Substitutions in an antibody Fv modelled against a TrkA domain protein

Target, a TrkA domain protein from Actinophytocola xinjiangensis: MNITHTTVPGTGKLTHLVTRGGQRFAVLVTDDRRQLLVYEPDIDPDVPVQAIDLDADEAVEVAAILHDRSLVERVDALERAVAAVARERR

Starting Fv, with heavy chain (HC) and light chain (LC) each numbered sequentially: VH: QVQLVQSGAEVKKPGSSVKVSCKASGGSIRNFIISWVRQAPGQGLEWMGWIRPSSGATNYAQKFQGRVIITADESSNTAYMELNSLKSEDTAVYYCAKEHKERIEEIPGGSIRYFDIWGQGTMVTVSS VL: DIVLTQTPLSLPVSLGDQASISCRSSQSLLDIIGLYQLHWYLQKPGQSPKLLIYKVSDRASGVPDRFSGSGSGTDFTLKISRVEAEDLGVYFCSQMGLGMRYTFGAGTKLELK

Predicted starting complex, target first:
């Protein structure tokens, strides 16, 4: 995936992503807001055609769905791994 | 400098179609987007849609979707707007306009866009 | 779809008066690059529209400094410090949104009393 980061002064961070399939989207992250921006290259390479607004809680939910593991499951796995490393050092 | 010259006034009957031309000079239409904007007598401006002649891509205002067709012919350096199923409410002056794109150097893909050059307008009258 | 509401729709003035025209949008016009794509056009009688102000406050080439634009969020204003005869006509605000879809305000007619 091709990824480009931009800091937008006074607004936040804008990240452009191009999938291996050639689809382009962007993510705008500010203090309290997340936007997913969809592009159609035939319409314009620089102006998005759709914006999906997520609040912070919704963004966490979407991230968990895309990752296909809950945050709790990931933390539990990490805690087990850390415990195993600590036992081996003894 | 780019200039846009439009075809002459037309009188049409309800239910018919009109096709207005917009000929560019001083630059190739491949290099810019052309919008169509109309103005009914005594009324405001209403954006109808645009074409990017280099790709043939179009975008139409929802109100005109299914009735408007915007095309371009690079060999004649001319854009066209066709409006079908005409009604008396379609009586208006129809303008073509060139989009100006001013890039924002600090932001990849960032731009400011507005209409910098307008055609002289074409009066289309729809009456029985 | 973003709606731009201009007030007043008609603004009768005497030459030399100050004039103020409001444009309000149905939602914030702050775009992803931190800018407002809010522009003003003037259509003089019998003419095509011409760009007057772009990006809220920047004057187009040849536009006198008696014209000023301001605003943010949903509220934008065009001011003329001293109206001259050549300023008469209809003023339109415009915005560009997603998919390069444009909308215009209904216009404000600046006319002599």
């Amino acid at each position: 995936m091709n990824i480009t980061h931009t800091t937008v002064p006074g607004t936040g961070k804008l990240t452009h992503l191009v999938t291996r399939g050639g689809q382009r989207f962007a993510v705008l992250v500010t203090d309290d807001r997340r936007q997913l921006l969809v592009y159609e290259p035939d319409i314009d390479p620089d102006v998005p055609v759709q914006a999906i607004d997520l609040d912070a809680d919704e963004a966490v939910e979407v991230a968990a769905i895309l990752h296909d593991r809950s945050l709790v499951e990931r933390v539990d796995a990490l805690e087990r791994a850390v415990a195993a490393v600590a036992r081996e050092r003894r | 400098q780019v200039q846009l010259v439009q075809s002459g006034a037309e009188v049409k009957k309800p239910g018919s179609s009109v096709k207005v031309s917009c000929k560019a000079s001083g630059g190739s239409i491949r290099n810019f987007i052309i919008s169509w904007v109309r103005q009914a007598p005594g009324q405001g401006l209403e954006w109808m849609g645009w074409i990017r002649p280099s790709s043939g891509a179009t975008n139409y205002a929802q109100k005109f979707q299914g009735r408007v067709i915007i095309t371009a012919d690079e060999s004649s350096n001319t854009a066209y707007m066709e409006l079908n199923s005409l009604k008396s409410e379609d009586t208006a002056v129809y303008y073509c306009a060139k989009e100006h794109k001013e890039r924002i150097e600090e932001i990849p893909g960032g731009s400011i866009r507005y209409f910098d050059i307008w055609g002289q307008g074409t009066m289309v009258t729809v009456s029985s | 779809d973003i709606v731009l509401t201009q007030t007043p729709l008609s603004l009768p003035v005497s030459l030399g008066d100050q004039a103020s025209i409001s444009c309000r949008s149905s939602q914030s016009l702050l775009d992803i690059i931190g800018l407002y794509q809010l522009h003003w056009y003037l259509q003089k009688p019998g003419q095509s529209p011409k760009l007057l102000i772009y990006k809220v406050s920047d004057r187009a080439s040849g536009v006198p400094d008696r014209f000023s634009g301001s605003g943010s969020g949903t509220d934008f204003t065009l001011k003329i410090s001293r109206v001259e005869a050549e300023d008469l006509g209809v003023y339109f605000c415009s915005q560009m949104g997603l998919g390069m879809r444009y909308t215009f305000g209904a216009g404000t007619k600046l006319e002599l009393k």

All structures and outcomes here came from structure prediction, and binding was never measured.

Design 1. HC R113Q was level with the starting Fv by the score. In CDR-H3, R113 had formed a salt bridge with D44, in an acidic loop of the target. The shorter, neutral glutamine only grazed target D44 and V47. However, HC K101 picked up a salt bridge with D44 and packed against target D46, its existing partner. The lysine may have compensated for the lost charge pair. The starting Fv remained the baseline.

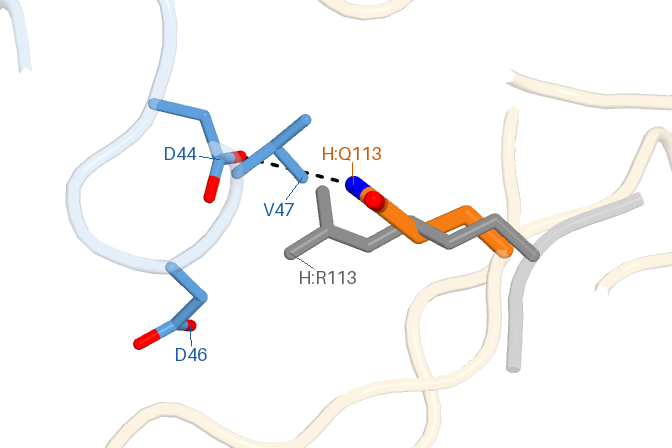
HC R113Q beside target D44, D46 and V47, with the old side chain in gray, the new one in orange and the target residues in blue. In every panel, a dashed line is a polar contact in that particular model; the description keeps to bonds found in a majority of the models.

Design 2. HC K101S + HC R103L + LC I32L was far inferior to the baseline by the score. K101 and R103 in CDR-H3 had both formed salt bridges with target D46, while I32 in CDR-L1 had packed against target L28, L37 and P48. The variant could not be placed on the target with confidence, so its contacts were unknown. Removing both positive partners of D46 was a plausible cause, although the effect of the LC substitution could not be separated out. None of the three was kept.

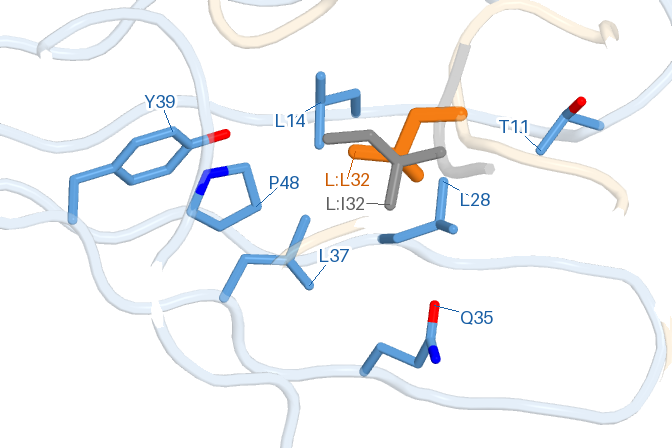
LC I32L with target T11, L14, L28, Q35, L37, Y39 and P48.

Design 3. HC R103Q + HC R113K + LC G99L also scored as far inferior, and was dropped. Glutamine removed the charge that HC R103 had paired with target D46, and lysine offered a shorter positive side chain where HC R113 had met target D44. Leucine replaced a CDR-L3 glycine whose backbone had hydrogen-bonded to the backbone of target P48. No reliable binding arrangement emerged, and the loss could not be assigned to any one substitution.

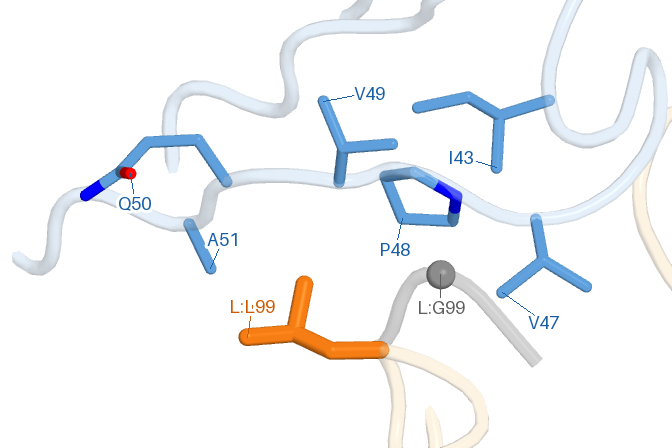
LC G99L with target I43, V47, P48, V49, Q50 and A51.

Design 4. On its own, LC G99I was inferior by the score. The baseline had a backbone hydrogen bond from this position to target P48, whereas the variant had no dependable pose. Glycine takes up little room and can adopt backbone angles that are unfavorable for a β-branched residue such as isoleucine. Either property could have allowed CDR-L3 to lie close against the target. Glycine was retained.

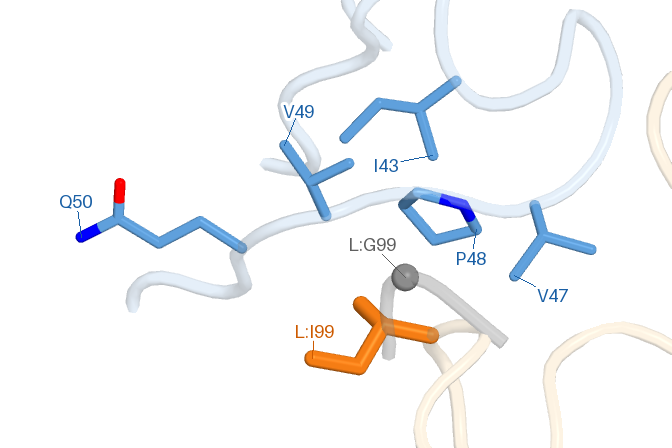
LC G99I, overlaid on the earlier design's pose, with target I43, V47, P48, V49 and Q50.

Design 5. LC G99H proved far inferior to the baseline. Again the prediction settled on no trustworthy pose, leaving nothing to compare with the glycine's hydrogen bond to target P48. A polar ring and an aliphatic side chain had now each lowered the score here, which pointed to size or backbone geometry more than polarity. The baseline was unchanged.

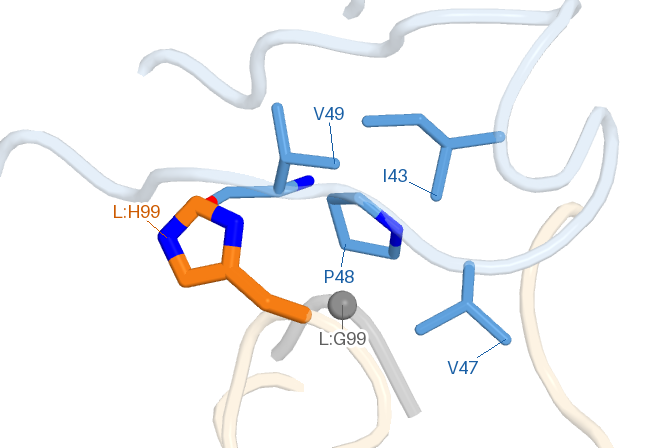
LC G99H with target I43, V47, P48 and V49.

Design 6. With LC G34F, the design was superior by the score. G34 in CDR-L1 had made only marginal contact with target V8 and T11. The phenylalanine had no consistent target contact in this model, and nearby LC I32 lost its packing on target L37, so the contacts did not explain the gain. Replacing a flexible glycine might have restricted the shape of the loop, but that was conjecture. This design became the baseline.

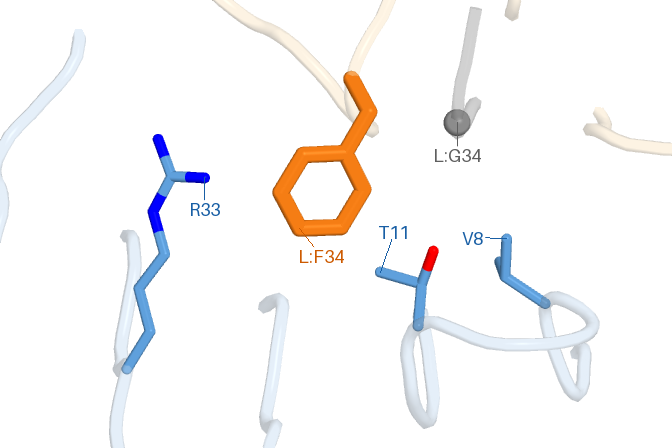
LC G34F with target V8, T11 and R33.

Design 7. LC L98A was inferior to the new baseline and was not kept. The CDR-L3 leucine had lain across target P48, V49, Q50 and A51, where the acidic loop runs into a strand. Alanine reached only V49 and Q50. New packing appeared elsewhere, with HC S111 on target D46, LC D31 on target L28 and LC F34 on target A51, but it did not make up the difference. The reach of the leucine seemed to matter for covering this stretch.

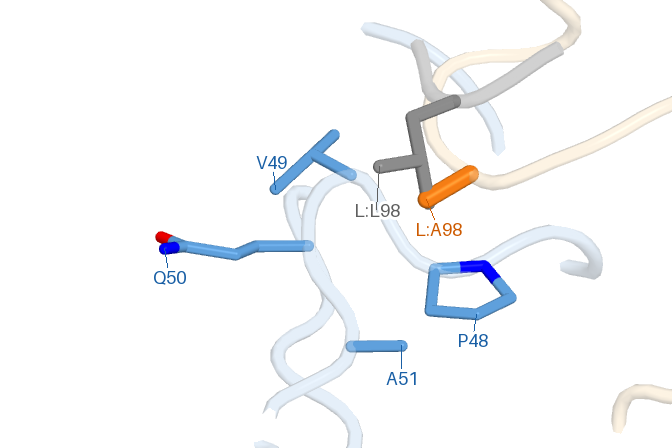
LC L98A with target P48, V49, Q50 and A51.

Design 8. HC S55K left the score about where it was. The CDR-H2 serine had no regular contact with the target, and the longer lysine reached the backbone of target P41 to form a hydrogen bond. Such a bond from a flexible side chain may gain little over hydrogen bonding to water. The baseline stayed at design 6.

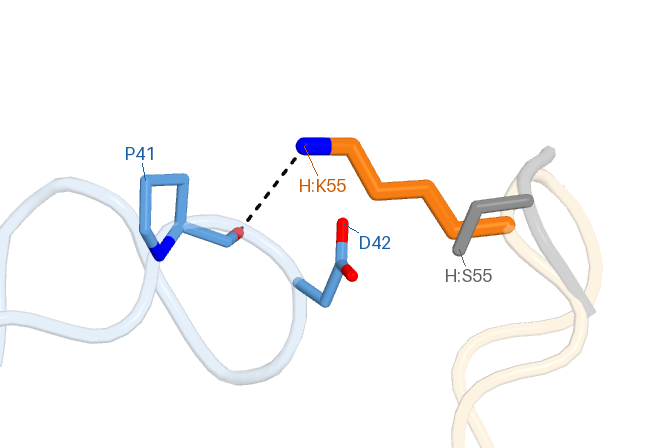
HC S55K with target P41 and D42.

Design 9. The score rated HC R52Y inferior. This CDR-H2 arginine had done two jobs, hydrogen-bonding to the backbone of target I43 and forming a salt bridge with target D44. Tyrosine merely brushed I43, and the Fv shifted on the target. HC K101 gained a salt bridge with D44, as in design 1, yet the design still fell short. The uncharged ring apparently could not stand in for a guanidinium group that engaged both backbone and carboxylate. R52 was retained.

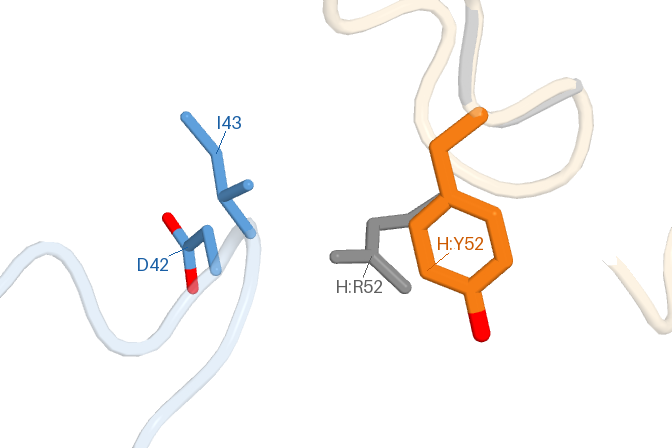
HC R52Y with target D42 and I43, the old binder overlaid on the new pose.

Design 10. HC S55K + HC R113Q + LC L38R was superior to the baseline by the score. HC K55 lightly touched target D42, where serine had made no lasting contact. HC Q113 replaced the arginine's salt bridge to target D44 with a hydrogen bond, and HC K101 again gained a salt bridge with D44. LC 38, in CDR-L1, had no stable target contact as leucine or arginine, while LC I33 began to pack on target L28. Each HC substitution had made little difference alone, but L38R was never tested alone, so the gain could be credited only to the combination. All three were carried into the baseline.

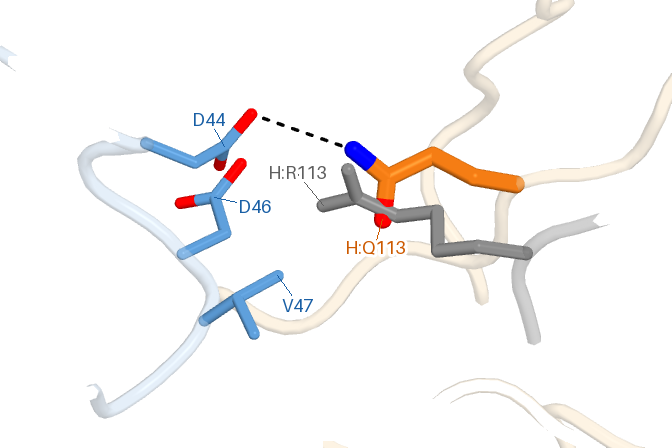
HC R113Q with target D44, D46 and V47.

Design 11. HC R52G was inferior by the score and was discarded. Glycine lost both the hydrogen bond to the backbone of target I43 and the salt bridge with target D44, and made no persistent contact in their place. Since both a large ring and the removal of the side chain had lowered the score, the arginine's charge and hydrogen bonding probably mattered more than bulk alone.

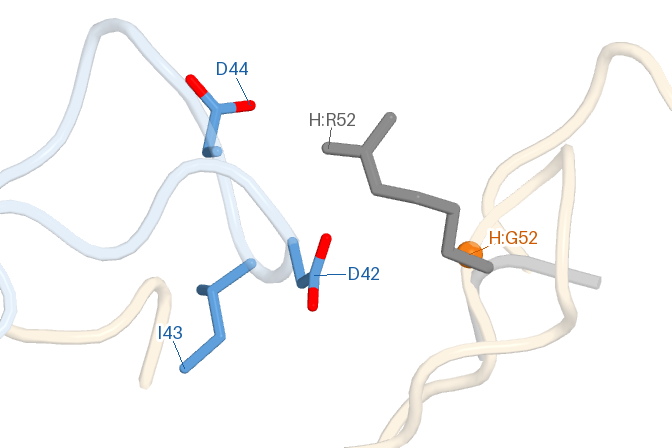
HC R52G with target D42, I43 and D44.

Design 12. HC P108L gave a design superior to the baseline. The CDR-H3 proline had packed only on target T6. Leucine instead lay against target V8, T11, G12, K13 and L28, on the strands. Its longer nonpolar side chain suited a surface that offered valine, leucine and the aliphatic parts of threonine and lysine. The wider packing was a likely source of the gain, although releasing the proline's backbone constraint could also have helped. This design became the baseline.

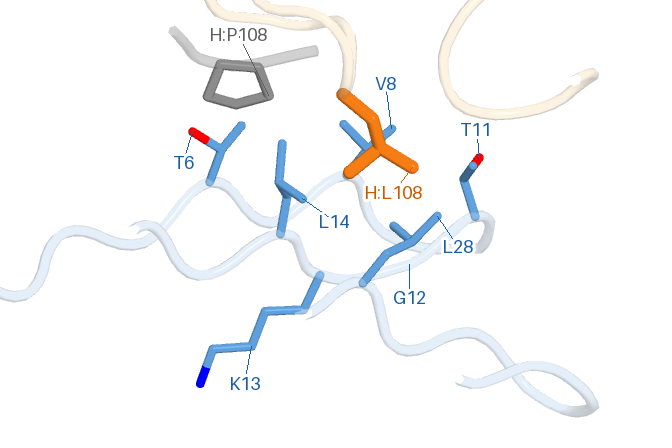
HC P108L with target T6, V8, T11, G12, K13, L14 and L28, the old binder overlaid on the new pose.

Design 13. LC L98I, a change to an isomer, was inferior by the score. Leucine had packed on target P48, V49 and Q50 in this baseline, and isoleucine kept only V49 and Q50. LC I33 picked up P48, while HC L108 gained target T6 and lost target T11. Isoleucine branches closer to the backbone, and like alanine in design 7 it missed P48. This suggested that the position needed leucine's shape as well as its hydrophobicity, and leucine stayed.

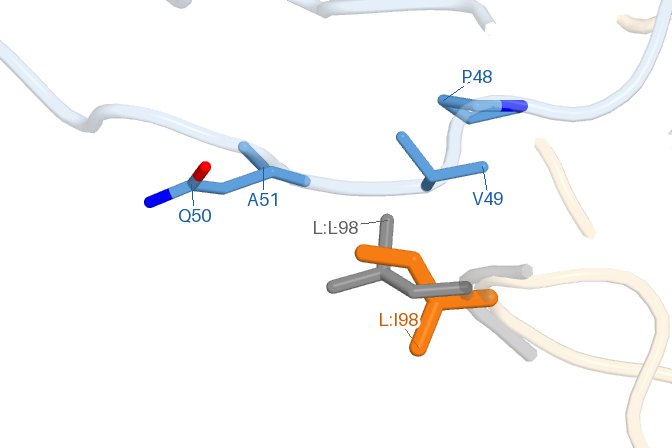
LC L98I with target P48, V49, Q50 and A51.

Design 14. For LC M100L, the score was essentially unchanged. The CDR-L3 methionine had packed on target D44 and V47, and leucine kept only V47. Elsewhere, HC K55 packed on target D42, and HC E99 came close to the like-charged target D44. These small changes may have offset one another, or contact with V47 may have been the main role of this position. The baseline kept methionine.

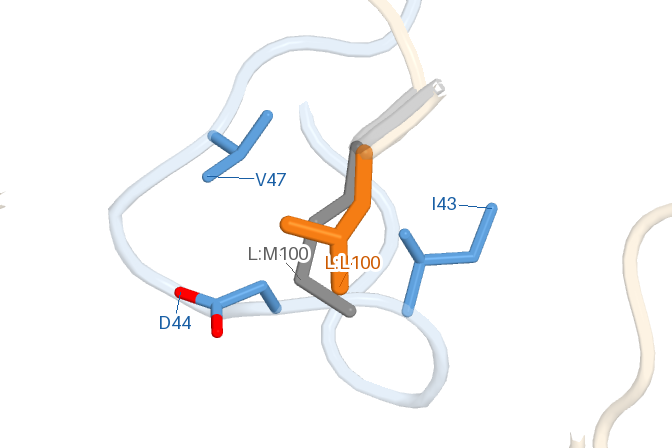
LC M100L with target I43, D44 and V47.

Design 15. HC N59V + HC L108S + LC F34I came out inferior to the baseline. HC 59, in CDR-H2, only skimmed target I43 as either residue. HC S108 gave up the leucine's broad packing on the target strands, leaving a backbone hydrogen bond with target H16. LC F34 had by this stage been packing on target V47 and P48, and isoleucine held no regular contact. LC I32 gained target V8, but LC L29 lost a backbone hydrogen bond with target Q35. The loss of nonpolar packing at two sites was a reasonable explanation, though the individual effects were unresolved. None of the substitutions was carried forward.

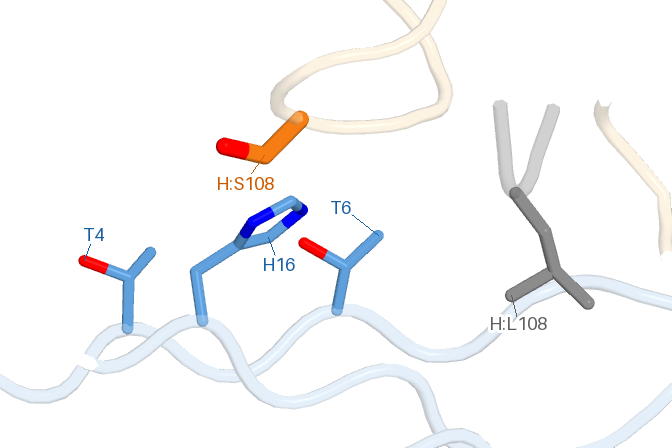
HC L108S with target T4, T6 and H16, the old binder overlaid on the new pose.

Design 16. By the score, HC I107F was inferior, and it was not adopted. The CDR-H3 isoleucine had only glancing contact with target T6 and V8, and phenylalanine found no steady partner. Its neighbor HC L108 lost target T11, G12 and K13 while gaining target L14, and LC I33 gained target P48. The larger ring may have displaced the loop enough to draw L108 off much of its patch.

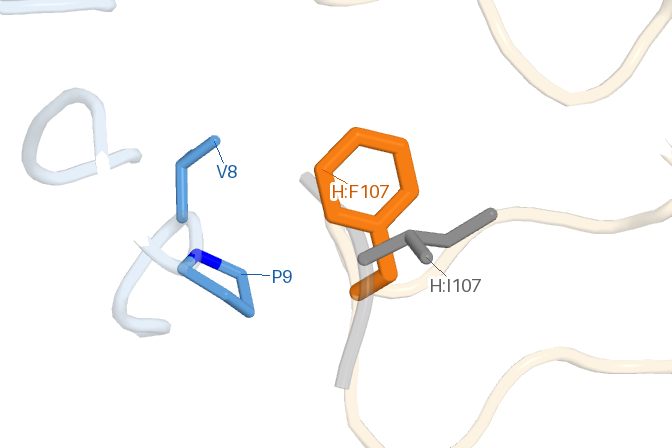
HC I107F with target V8 and P9.

The best design overall was design 12, carrying HC S55K + HC P108L + HC R113Q + LC G34F + LC L38R. It was far superior to the starting Fv by the score, and its interface was predicted with moderate confidence.

Final Fv: VH: QVQLVQSGAEVKKPGSSVKVSCKASGGSIRNFIISWVRQAPGQGLEWMGWIRPSKGATNYAQKFQGRVIITADESSNTAYMELNSLKSEDTAVYYCAKEHKERIEEILGGSIQYFDIWGQGTMVTVSS VL: DIVLTQTPLSLPVSLGDQASISCRSSQSLLDIIFLYQRHWYLQKPGQSPKLLIYKVSDRASGVPDRFSGSGSGTDFTLKISRVEAEDLGVYFCSQMGLGMRYTFGAGTKLELK

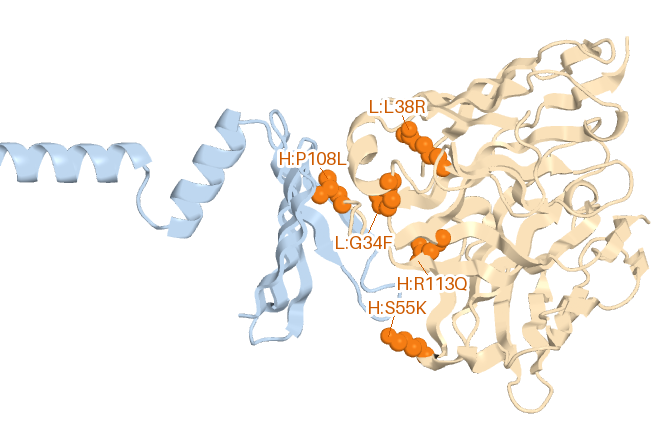
The whole final complex, with the target in pale blue, the binder in pale orange and the side chains that differ from the start as orange spheres.

The predictions favored positive side chains around the target's acidic loop. HC R52 engaged target I43 and D44, HC K101 paired with D44 and D46, and HC R103 paired with D46. A neutral glutamine was acceptable at HC 113. Target D42 and I43 also received packing from HC A57 and HC W50, respectively, neither of which was varied.

Along target V47 to Q50, the models favored close nonpolar packing: leucine at LC 98, phenylalanine at LC 34, and methionine or leucine at LC 100, with glycine at LC 99 for the backbone bond to P48. On the strands around target V8, T11 and L28, they favored leucine at HC 108, alongside the packing of LC I32 and I33. They argued against replacing HC R52, adding a bulky side chain at LC 99, shortening or β-branching LC L98, and placing phenylalanine at HC 107. Removing the positive partners of target D46 also looked unfavorable, although that was seen only in combined substitutions.